# Reshaping a minibinder against an S24 family peptidase

The target is an S24 family peptidase from Lactobacillales.

Target sequence: MKPSKDIGSLFNKLVPERQDKVYDFAEQQYNEQNNVIRMPKQHEVKVYGAVSAGTGEYLLDNEPEVMPFQGEVPDKYDFAVVVNGDSMLPLFENQQIIFVRKTTDIRSGQIVVVDYDQQAYVKKYISDEHSKRFVSLNKKYDDMPINVDHEAKAFGVVVL

Starting binder: MSNKDIKAYEVDFDPETNRVSAYFYYKNGARAIVYEDLNYLPVSSVELVDEDGEFVLKLKKKR

Folding the sequences together gives this model.
Amino acid sequence: MKPSKDIGSLFNKLVPERQDKVYDFAEQQYNEQNNVIRMPKQHEVKVYGAVSAGTGEYLLDNEPEVMPFQGEVPDKYDFAVVVNGDSMLPLFENQQIIFVRKTTDIRSGQIVVVDYDQQAYVKKYISDEHSKRFVSLNKKYDDMPINVDHEAKAFGVVVL
Amino acid sequence: MSNKDIKAYEVDFDPETNRVSAYFYYKNGARAIVYEDLNYLPVSSVELVDEDGEFVLKLKKKR
Repeated sequence: MKPSKDIGSLFNKLVPERQDKVYDFAEQQYNEQNNVIRMPKQHEVKVYGAVSAGTGEYLLDNEPEVMPFQGEVPDKYDFAVVVNGDSMLPLFENQQIIFVRKTTDIRSGQIVVVDYDQQAYVKKYISDEHSKRFVSLNKKYDDMPINVDHEAKAFGVVVL
Repeated sequence: MSNKDIKAYEVDFDPETNRVSAYFYYKNGARAIVYEDLNYLPVSSVELVDEDGEFVLKLKKKR
């Protein structure tokens, strides 16, 4: 029988942040051998109302609701919103909390939160040689053209 | 904050992909969706349980 390594002495040499990582991994291993996966709370998150039904003014000017989030919170995000409706199925479900990085620099193929004619939406941004438009992933919804007839302003890019 | 802000929860398990979708419904109407990939674990079913304010997936192994 081989003597085991002294994990405790090695652990005690780590800085606290690295100690936390080692403990979390060991706890995960113990739980998995016992057929359990724990779903730890990540952070309190600030949720700034709904998209697809609100306005850009409400998205920026509303008091956020601070709530505990069950799930993974992105390292880099600026705010969260609630998806209202089914236009981004199957990617996002109705009432799902999603995370946004604030920027006006959007690129074709990104999922974005935008003010379109004074309403806030979550859509896919498409820019090609013929047009710019916001597209729903649910194909039963029409494209939203980006042209002089419509007022469009990006709030940010959804963090996936 | 605590799990008391969650009014309901449920789980969906896809045995073909070995993936879990956990749904958490908040009192304010919002929801969180947590995906867990079980990879190569030999799992036949899952249960989502609230153990004194902490949510856990309990796994049942394949025979």

Every structure here, and every verdict on binding, is computed rather than measured.

## The binder's third and fifth strands

Following Arg31Thr/Leu48Met, the complex is predicted to be much less stable than with the starting binder, which remains the template. Arg31, on the binder's third strand, forms a salt bridge with target Glu93 and pairs its backbone with target Gln95 and Ile97. Binder Leu48 only grazes target Met39. The variant cannot be placed reliably, but threonine's lack of reach and charge makes it the likelier culprit.

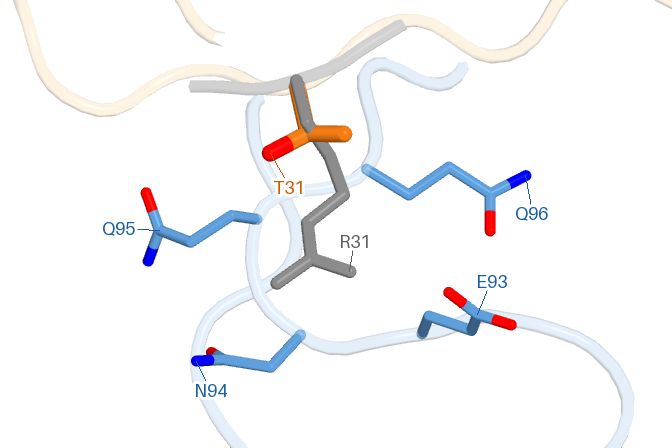
Arg31Thr, with the old side chain gray, the new one orange, and target Glu93, Asn94, Gln95 and Gln96 blue. Dashes in these pictures mark polar contacts in a single prediction; a bond that most other predictions lack is treated as absent in the text.

Ile33Val/Leu59Pro in the binder greatly weakens predicted binding and leaves no dependable model of the complex. Binder Ile33 rests against target Glu93 and Gln96, while Leu59, on the fifth strand, lies against target Asn35 and Ile37 and shares a backbone hydrogen bond with Asn35. Proline has no amide hydrogen and fits strands poorly, so it may disrupt that pairing, though shortening Ile33 could also contribute.

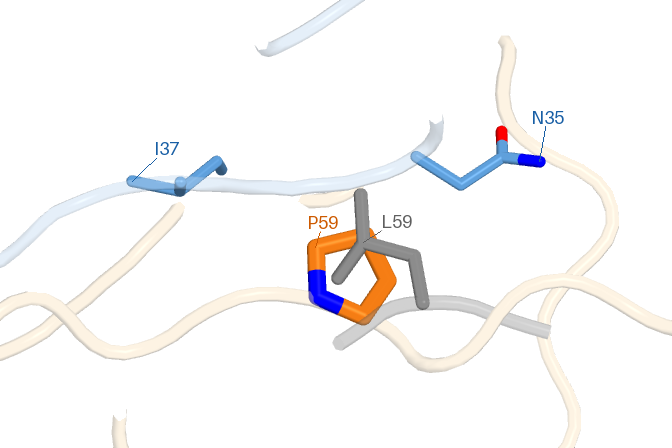
Leu59Pro, laid onto the template's pose beside target Asn35 and Ile37.

Carrying Ser2Pro/Arg31Lys, the binder is predicted to bind far better than the template, and replaces it. Lys31 keeps the salt bridge to target Glu93 and the hydrogen bonds to the backbone of Asn94, Gln95 and Ile97, but leans on Glu93 where arginine leaned on Gln95. Pro2 makes no lasting contact, whereas serine brushed target Pro68, and binder Glu36 now reaches target Met39. These small shifts don't readily explain so large a gain, and neither swap can be credited alone.

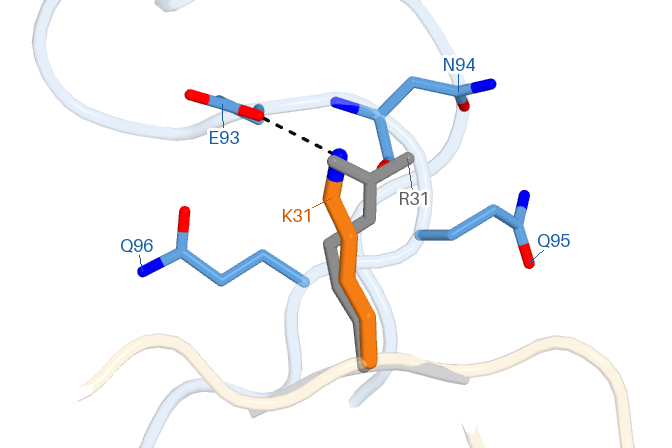
Arg31Lys beside target Glu93, Asn94, Gln95 and Gln96.

With Phe55Val/Leu59His, predicted binding deteriorates sharply versus the template. Both sites lie on the binder's fifth strand, where Phe55 pairs its backbone with target Met39 and rests against Met39 and Gln70. Valine offers much less nonpolar surface, and histidine brings a polar ring next to target Ile37. Either could loosen the strand, although there is no trustworthy pose to check.

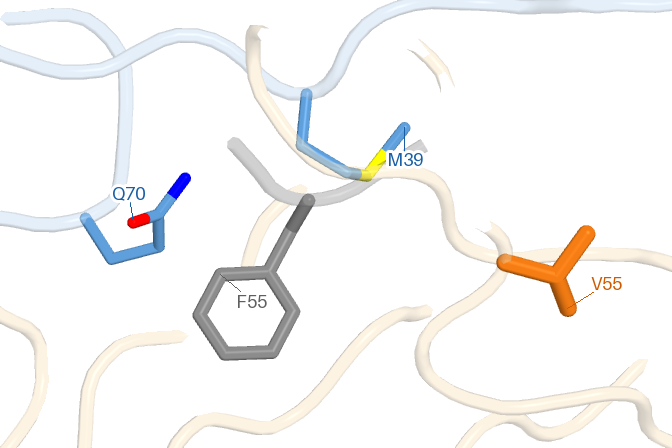
Phe55Val, superposed on the template's pose near target Met39 and Gln70.

## The central hairpin and the surface around target Met39

The Asn28His/Gly29Tyr double swap severely compromises predicted affinity, leaving the binder's position uncertain. Asn28, in the loop between the binder's second and third strands, hydrogen-bonds to target Glu65, and Gly29 just skims target Gln95. Glycine allows backbone angles that other residues resist, so tyrosine may distort the turn, while histidine may miss the hydrogen bond.

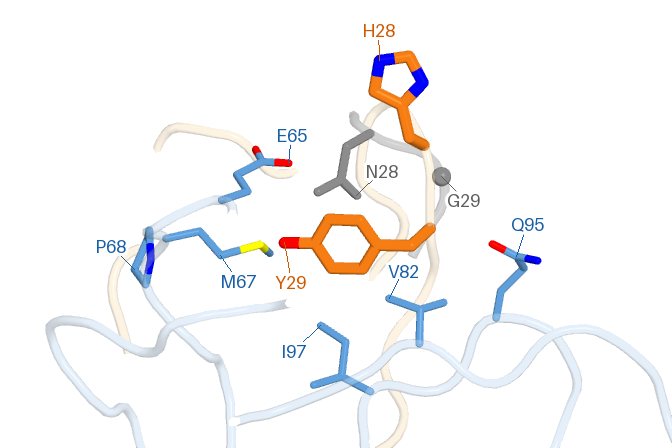
Asn28His/Gly29Tyr on the template's pose, with target Glu65, Met67, Pro68, Val82, Gln95 and Ile97.

For the Tyr26Glu/Gly29Ser/Val56Glu variant, the interface is predicted to bind far worse, and no convincing complex emerges. Binder Tyr26 lies against target Met67 and Ile97 and hydrogen-bonds to the backbone of Pro68 and Gln70, while binder Val56 touches target Val36. Putting carboxylates at both nonpolar contacts is probably costly, and the glycine by the turn is again gone.

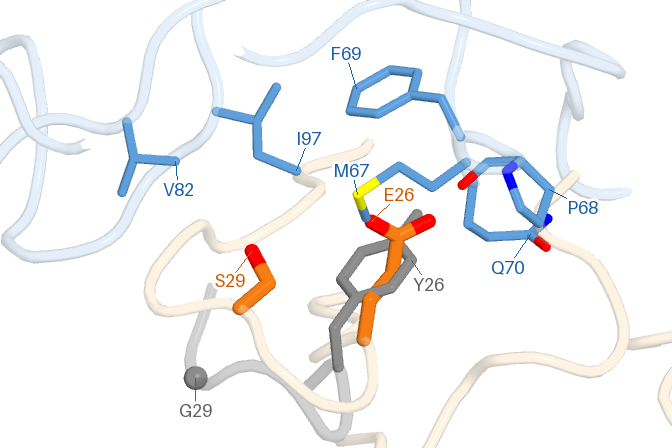
Tyr26Glu/Gly29Ser on the template's pose, with target Met67, Pro68, Phe69, Gln70 and Ile97.

Following Val34Tyr/Leu59Asp, the modelled complex is much less stable and has no well-defined arrangement. Val34, on the binder's third strand, sits against target Pro40, where tyrosine may be too bulky. Aspartate at binder position 59 is a poor strand former and would place a charge beside target Ile37.

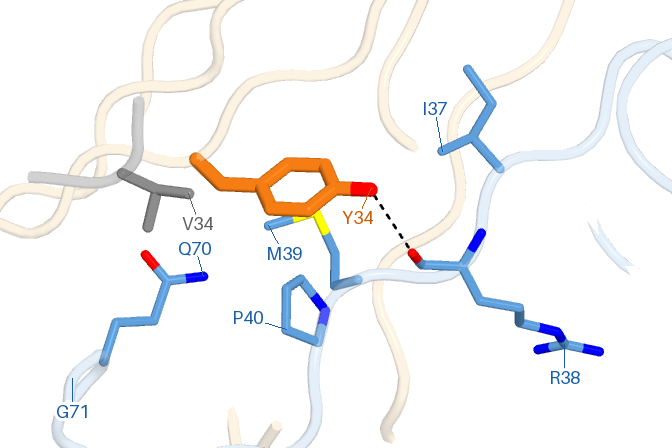
Val34Tyr among target Ile37, Arg38, Met39, Pro40, Gln70 and Gly71.

Putting Phe24Ser/Leu57Ile into the binder weakens predicted binding by a wide margin. Phe24, on the second strand, covers target Met39 and Gln70, and Leu57, on the fifth, meets target Ile37 and Met39. Serine removes the ring, and isoleucine moves a branch closer to the backbone. The variant's placement is unreliable, but poorer packing around that methionine is a reasonable inference.

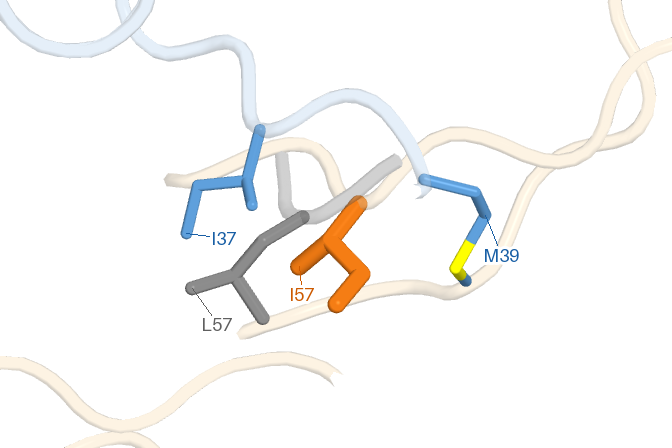
Leu57Ile beside target Ile37 and Met39.

## Along target Glu32 to Ile37

Carrying Glu36Arg/Lys61Arg, the binder is expected to bind better, and it becomes the template. Arg36 still touches target Ile37, loses the contact with Met39 and gains a salt bridge to target Glu72, which glutamate would tend to repel. Arg61 keeps lysine's contact with target Asn35 and adds hydrogen bonds to Asn35 and the backbone of Glu32. Binder Ile6 and Tyr23 also settle against target Gln70 and Glu93, respectively. Both arginines plausibly help, but their shares cannot be separated.

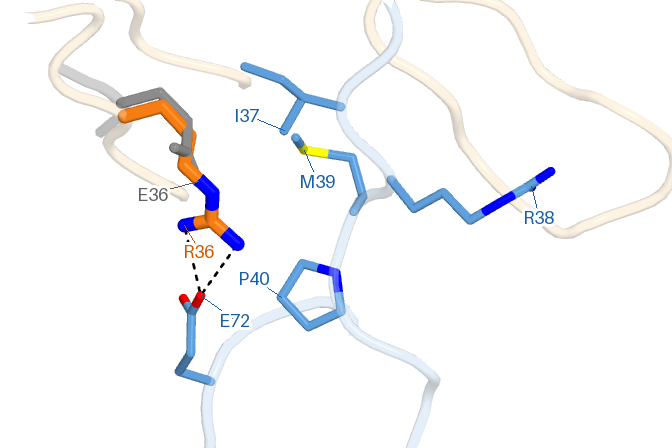
Glu36Arg with target Ile37, Arg38, Met39, Pro40 and Glu72.

With Leu59Val/Arg61Met, computed binding falls below the template's. Val59 retains the backbone hydrogen bond to target Asn35 but loses leucine's packing against Asn35 and Ile37. Met61 gives up arginine's hydrogen bonds and hardly reaches Asn35, and binder Arg36 slips off target Ile37. Backbone pairing apparently needs support from the side chains at this end of the strand.

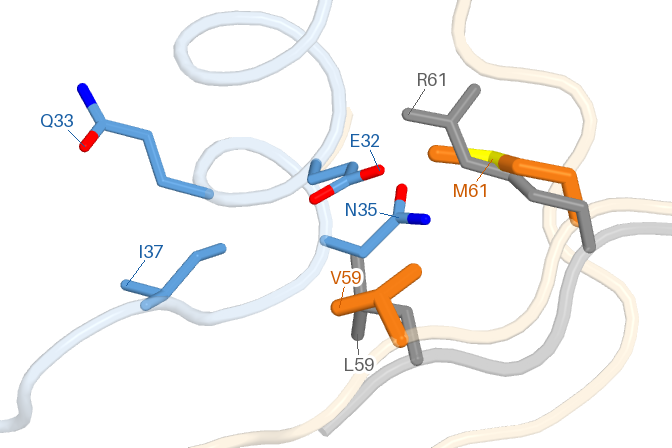
Leu59Val/Arg61Met beside target Glu32, Gln33, Asn35 and Ile37.

## The strand facing target Glu93 to Ile97

The Asp5Ala/Gly29Ile pair badly compromises predicted affinity and yields no credible pose. Asp5, in the binder's N-terminal loop, rests on target Pro68, whereas Gly29 has almost no contact to lose. Tyrosine, serine and isoleucine at position 29 all accompany large losses, suggesting a conformational need for glycine, although each comes with other swaps.

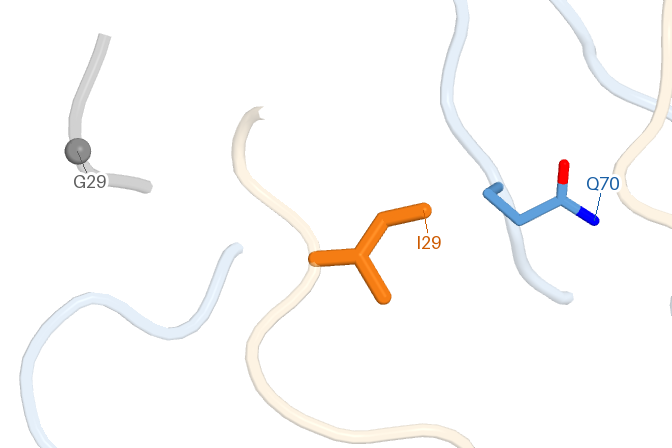
Gly29Ile, laid onto the template's pose, with target Gln70.

For Ala30Arg/Lys31Ile/Leu59Pro, the modelled interface binds far worse and its geometry is unresolved. Binder Ala30 fits against target Val82 and Ile97, a nonpolar spot that seems ill-suited to a long, charged arginine. Ile31 cannot form the salt bridge with target Glu93, and proline again threatens the binder's fifth strand. Any of these could account for the loss.

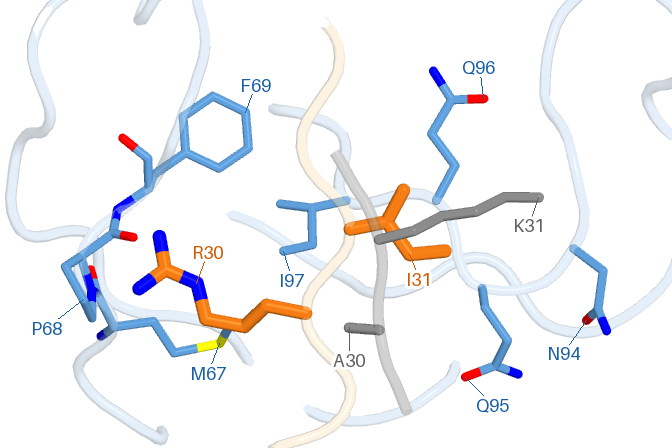
Ala30Arg/Lys31Ile on the template's pose, with target Met67 to Phe69 and Asn94 to Ile97.

Following Ala30Ser/Leu57Met/Leu59Glu, the complex is predicted to be far less stable, with contacts too uncertain to read. Serine brings a hydroxyl toward target Val82 and Ile97, and glutamate brings a charge toward target Ile37. Met57 stays nonpolar but is more flexible than leucine. Added polarity at hydrophobic contacts seems the most likely problem.

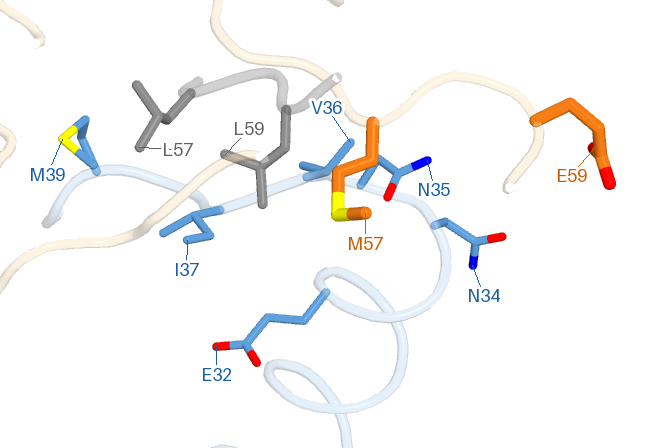
Leu57Met/Leu59Glu on the template's pose, along target Glu32, Asn35, Val36, Ile37 and Met39.

Lys31Asn/Ala32Thr in the binder weakens predicted binding. Asn31 preserves the hydrogen bonds to the target backbone and touches target Gln96, but loses the salt bridge and packing with Glu93. Binder Tyr23 also lets go of that glutamate, and binder Ile6 leaves target Gln70. Thr32 keeps alanine's contact with target Phe69, adding one with Ile97 and a hydrogen bond to the Gln70 backbone. Those additions apparently cannot offset the losses around Glu93.

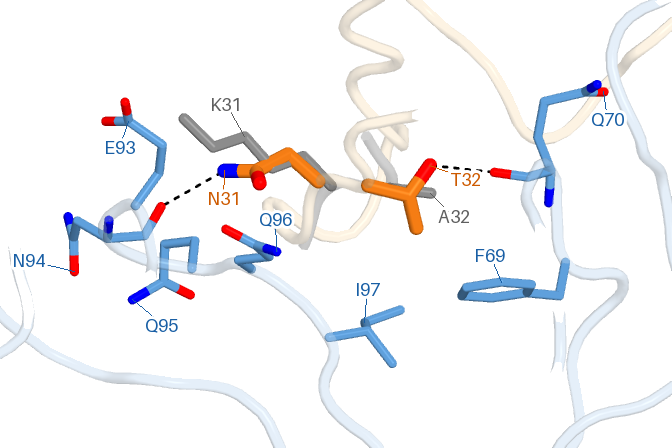
Lys31Asn/Ala32Thr with target Phe69, Gln70 and Glu93 to Ile97.

## The Met39 patch and the binder's loops

Carrying Phe24Thr/Phe55Trp/Val56Glu, the binder is predicted to bind far worse than the template. Thr24 loses target Met39 and only brushes Gln70. Trp55 holds on to Met39 but not Gln70, while Glu56 lies against target Val36 and Arg38 as valine did. Binder Tyr9 picks up target Gln70 and binder Tyr35 reaches target Ile37 and Arg38, but the binder's Ile6 and Tyr23 lose their partners. The interface seems to shift, perhaps because the phenylalanines no longer brace it.

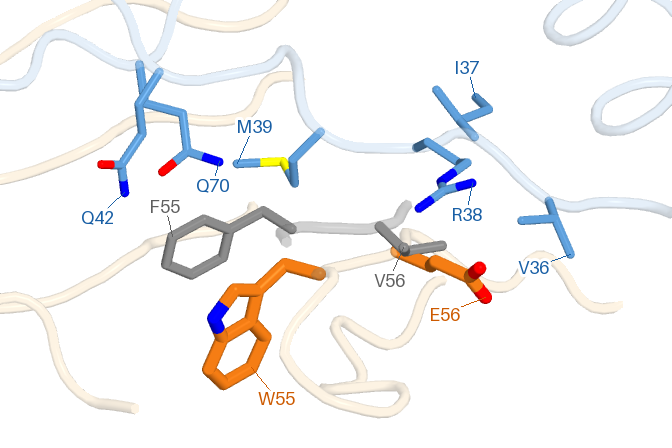
Phe55Trp/Val56Glu with target Val36 to Met39, Gln42 and Gln70.

With Asp5Lys/Gly53Tyr/Arg63Gln, predicted binding improves, and all three swaps pass into the template. Lys5 keeps the contact with target Pro68 and adds a salt bridge to target Glu65. Nearby, binder Asn3 now rests on target Pro68 and hydrogen-bonds to its backbone and to Gln70. Binder loop positions 53 and 63 make no persistent contact before or after, so the charge reversal is the likeliest explanation, though it is not tested alone.

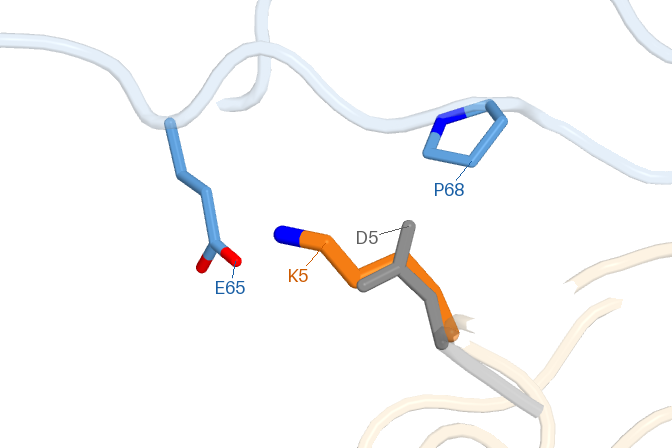
Asp5Lys beside target Glu65 and Pro68.

The Ala22Phe/Arg36Trp/Leu48Ser combination heavily compromises predicted affinity, and the binder finds no reliable position. Tryptophan cannot replace Arg36's salt bridge to target Glu72. Binder Ala22 and Leu48 scarcely touch target Met39, so enlarging one and making the other small and polar may instead disturb the binder's own fold.

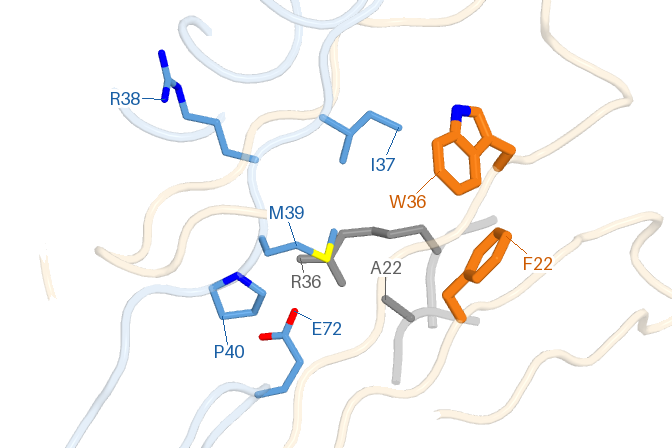
Ala22Phe/Arg36Trp on the template's pose, with target Ile37 to Pro40 and Glu72.

## The whole interface

The best design carries Ser2Pro/Asp5Lys/Arg31Lys/Glu36Arg/Gly53Tyr/Lys61Arg/Arg63Gln. Its interface is modelled with confidence, and it is predicted to bind far better than the starting binder.

Final binder: MPNKKIKAYEVDFDPETNRVSAYFYYKNGAKAIVYRDLNYLPVSSVELVDEDYEFVLKLKRKQ

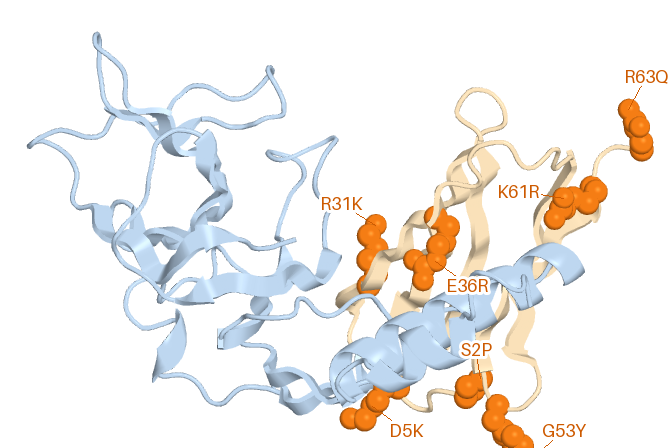
The final complex, with the target pale blue, the binder pale orange and the side chains that differ from the start as orange spheres.

The predictions favor a binder that pairs backbone with two stretches of the target: binder residues 55, 57 and 59 with target Met39, Ile37 and Asn35, and binder residue 31 with target Gln95 and Ile97. Around these, they favor keeping the original nonpolar side chains. That means the binder's Phe24, Phe55 and Leu57 around target Met39, its Val56 on target Val36, its Leu59 on target Ile37, and its Tyr26 and small Ala30 on target Ile97.

They also favor positive charge within reach of the target's glutamates, with binder Lys5, Lys31 and Arg36 facing Glu65, Glu93 and Glu72, respectively. At binder position 61 they prefer a long hydrogen-bond donor, arginine, for target Glu32 and Asn35.

In the binder, they argue against replacing Gly29, removing the charge at 31, shrinking the phenylalanines at 24 and 55, or putting proline, polar residues or a shorter side chain at 59. Because every variant combines swaps, these preferences are inferences, firmest where different substitutions at one position point the same way.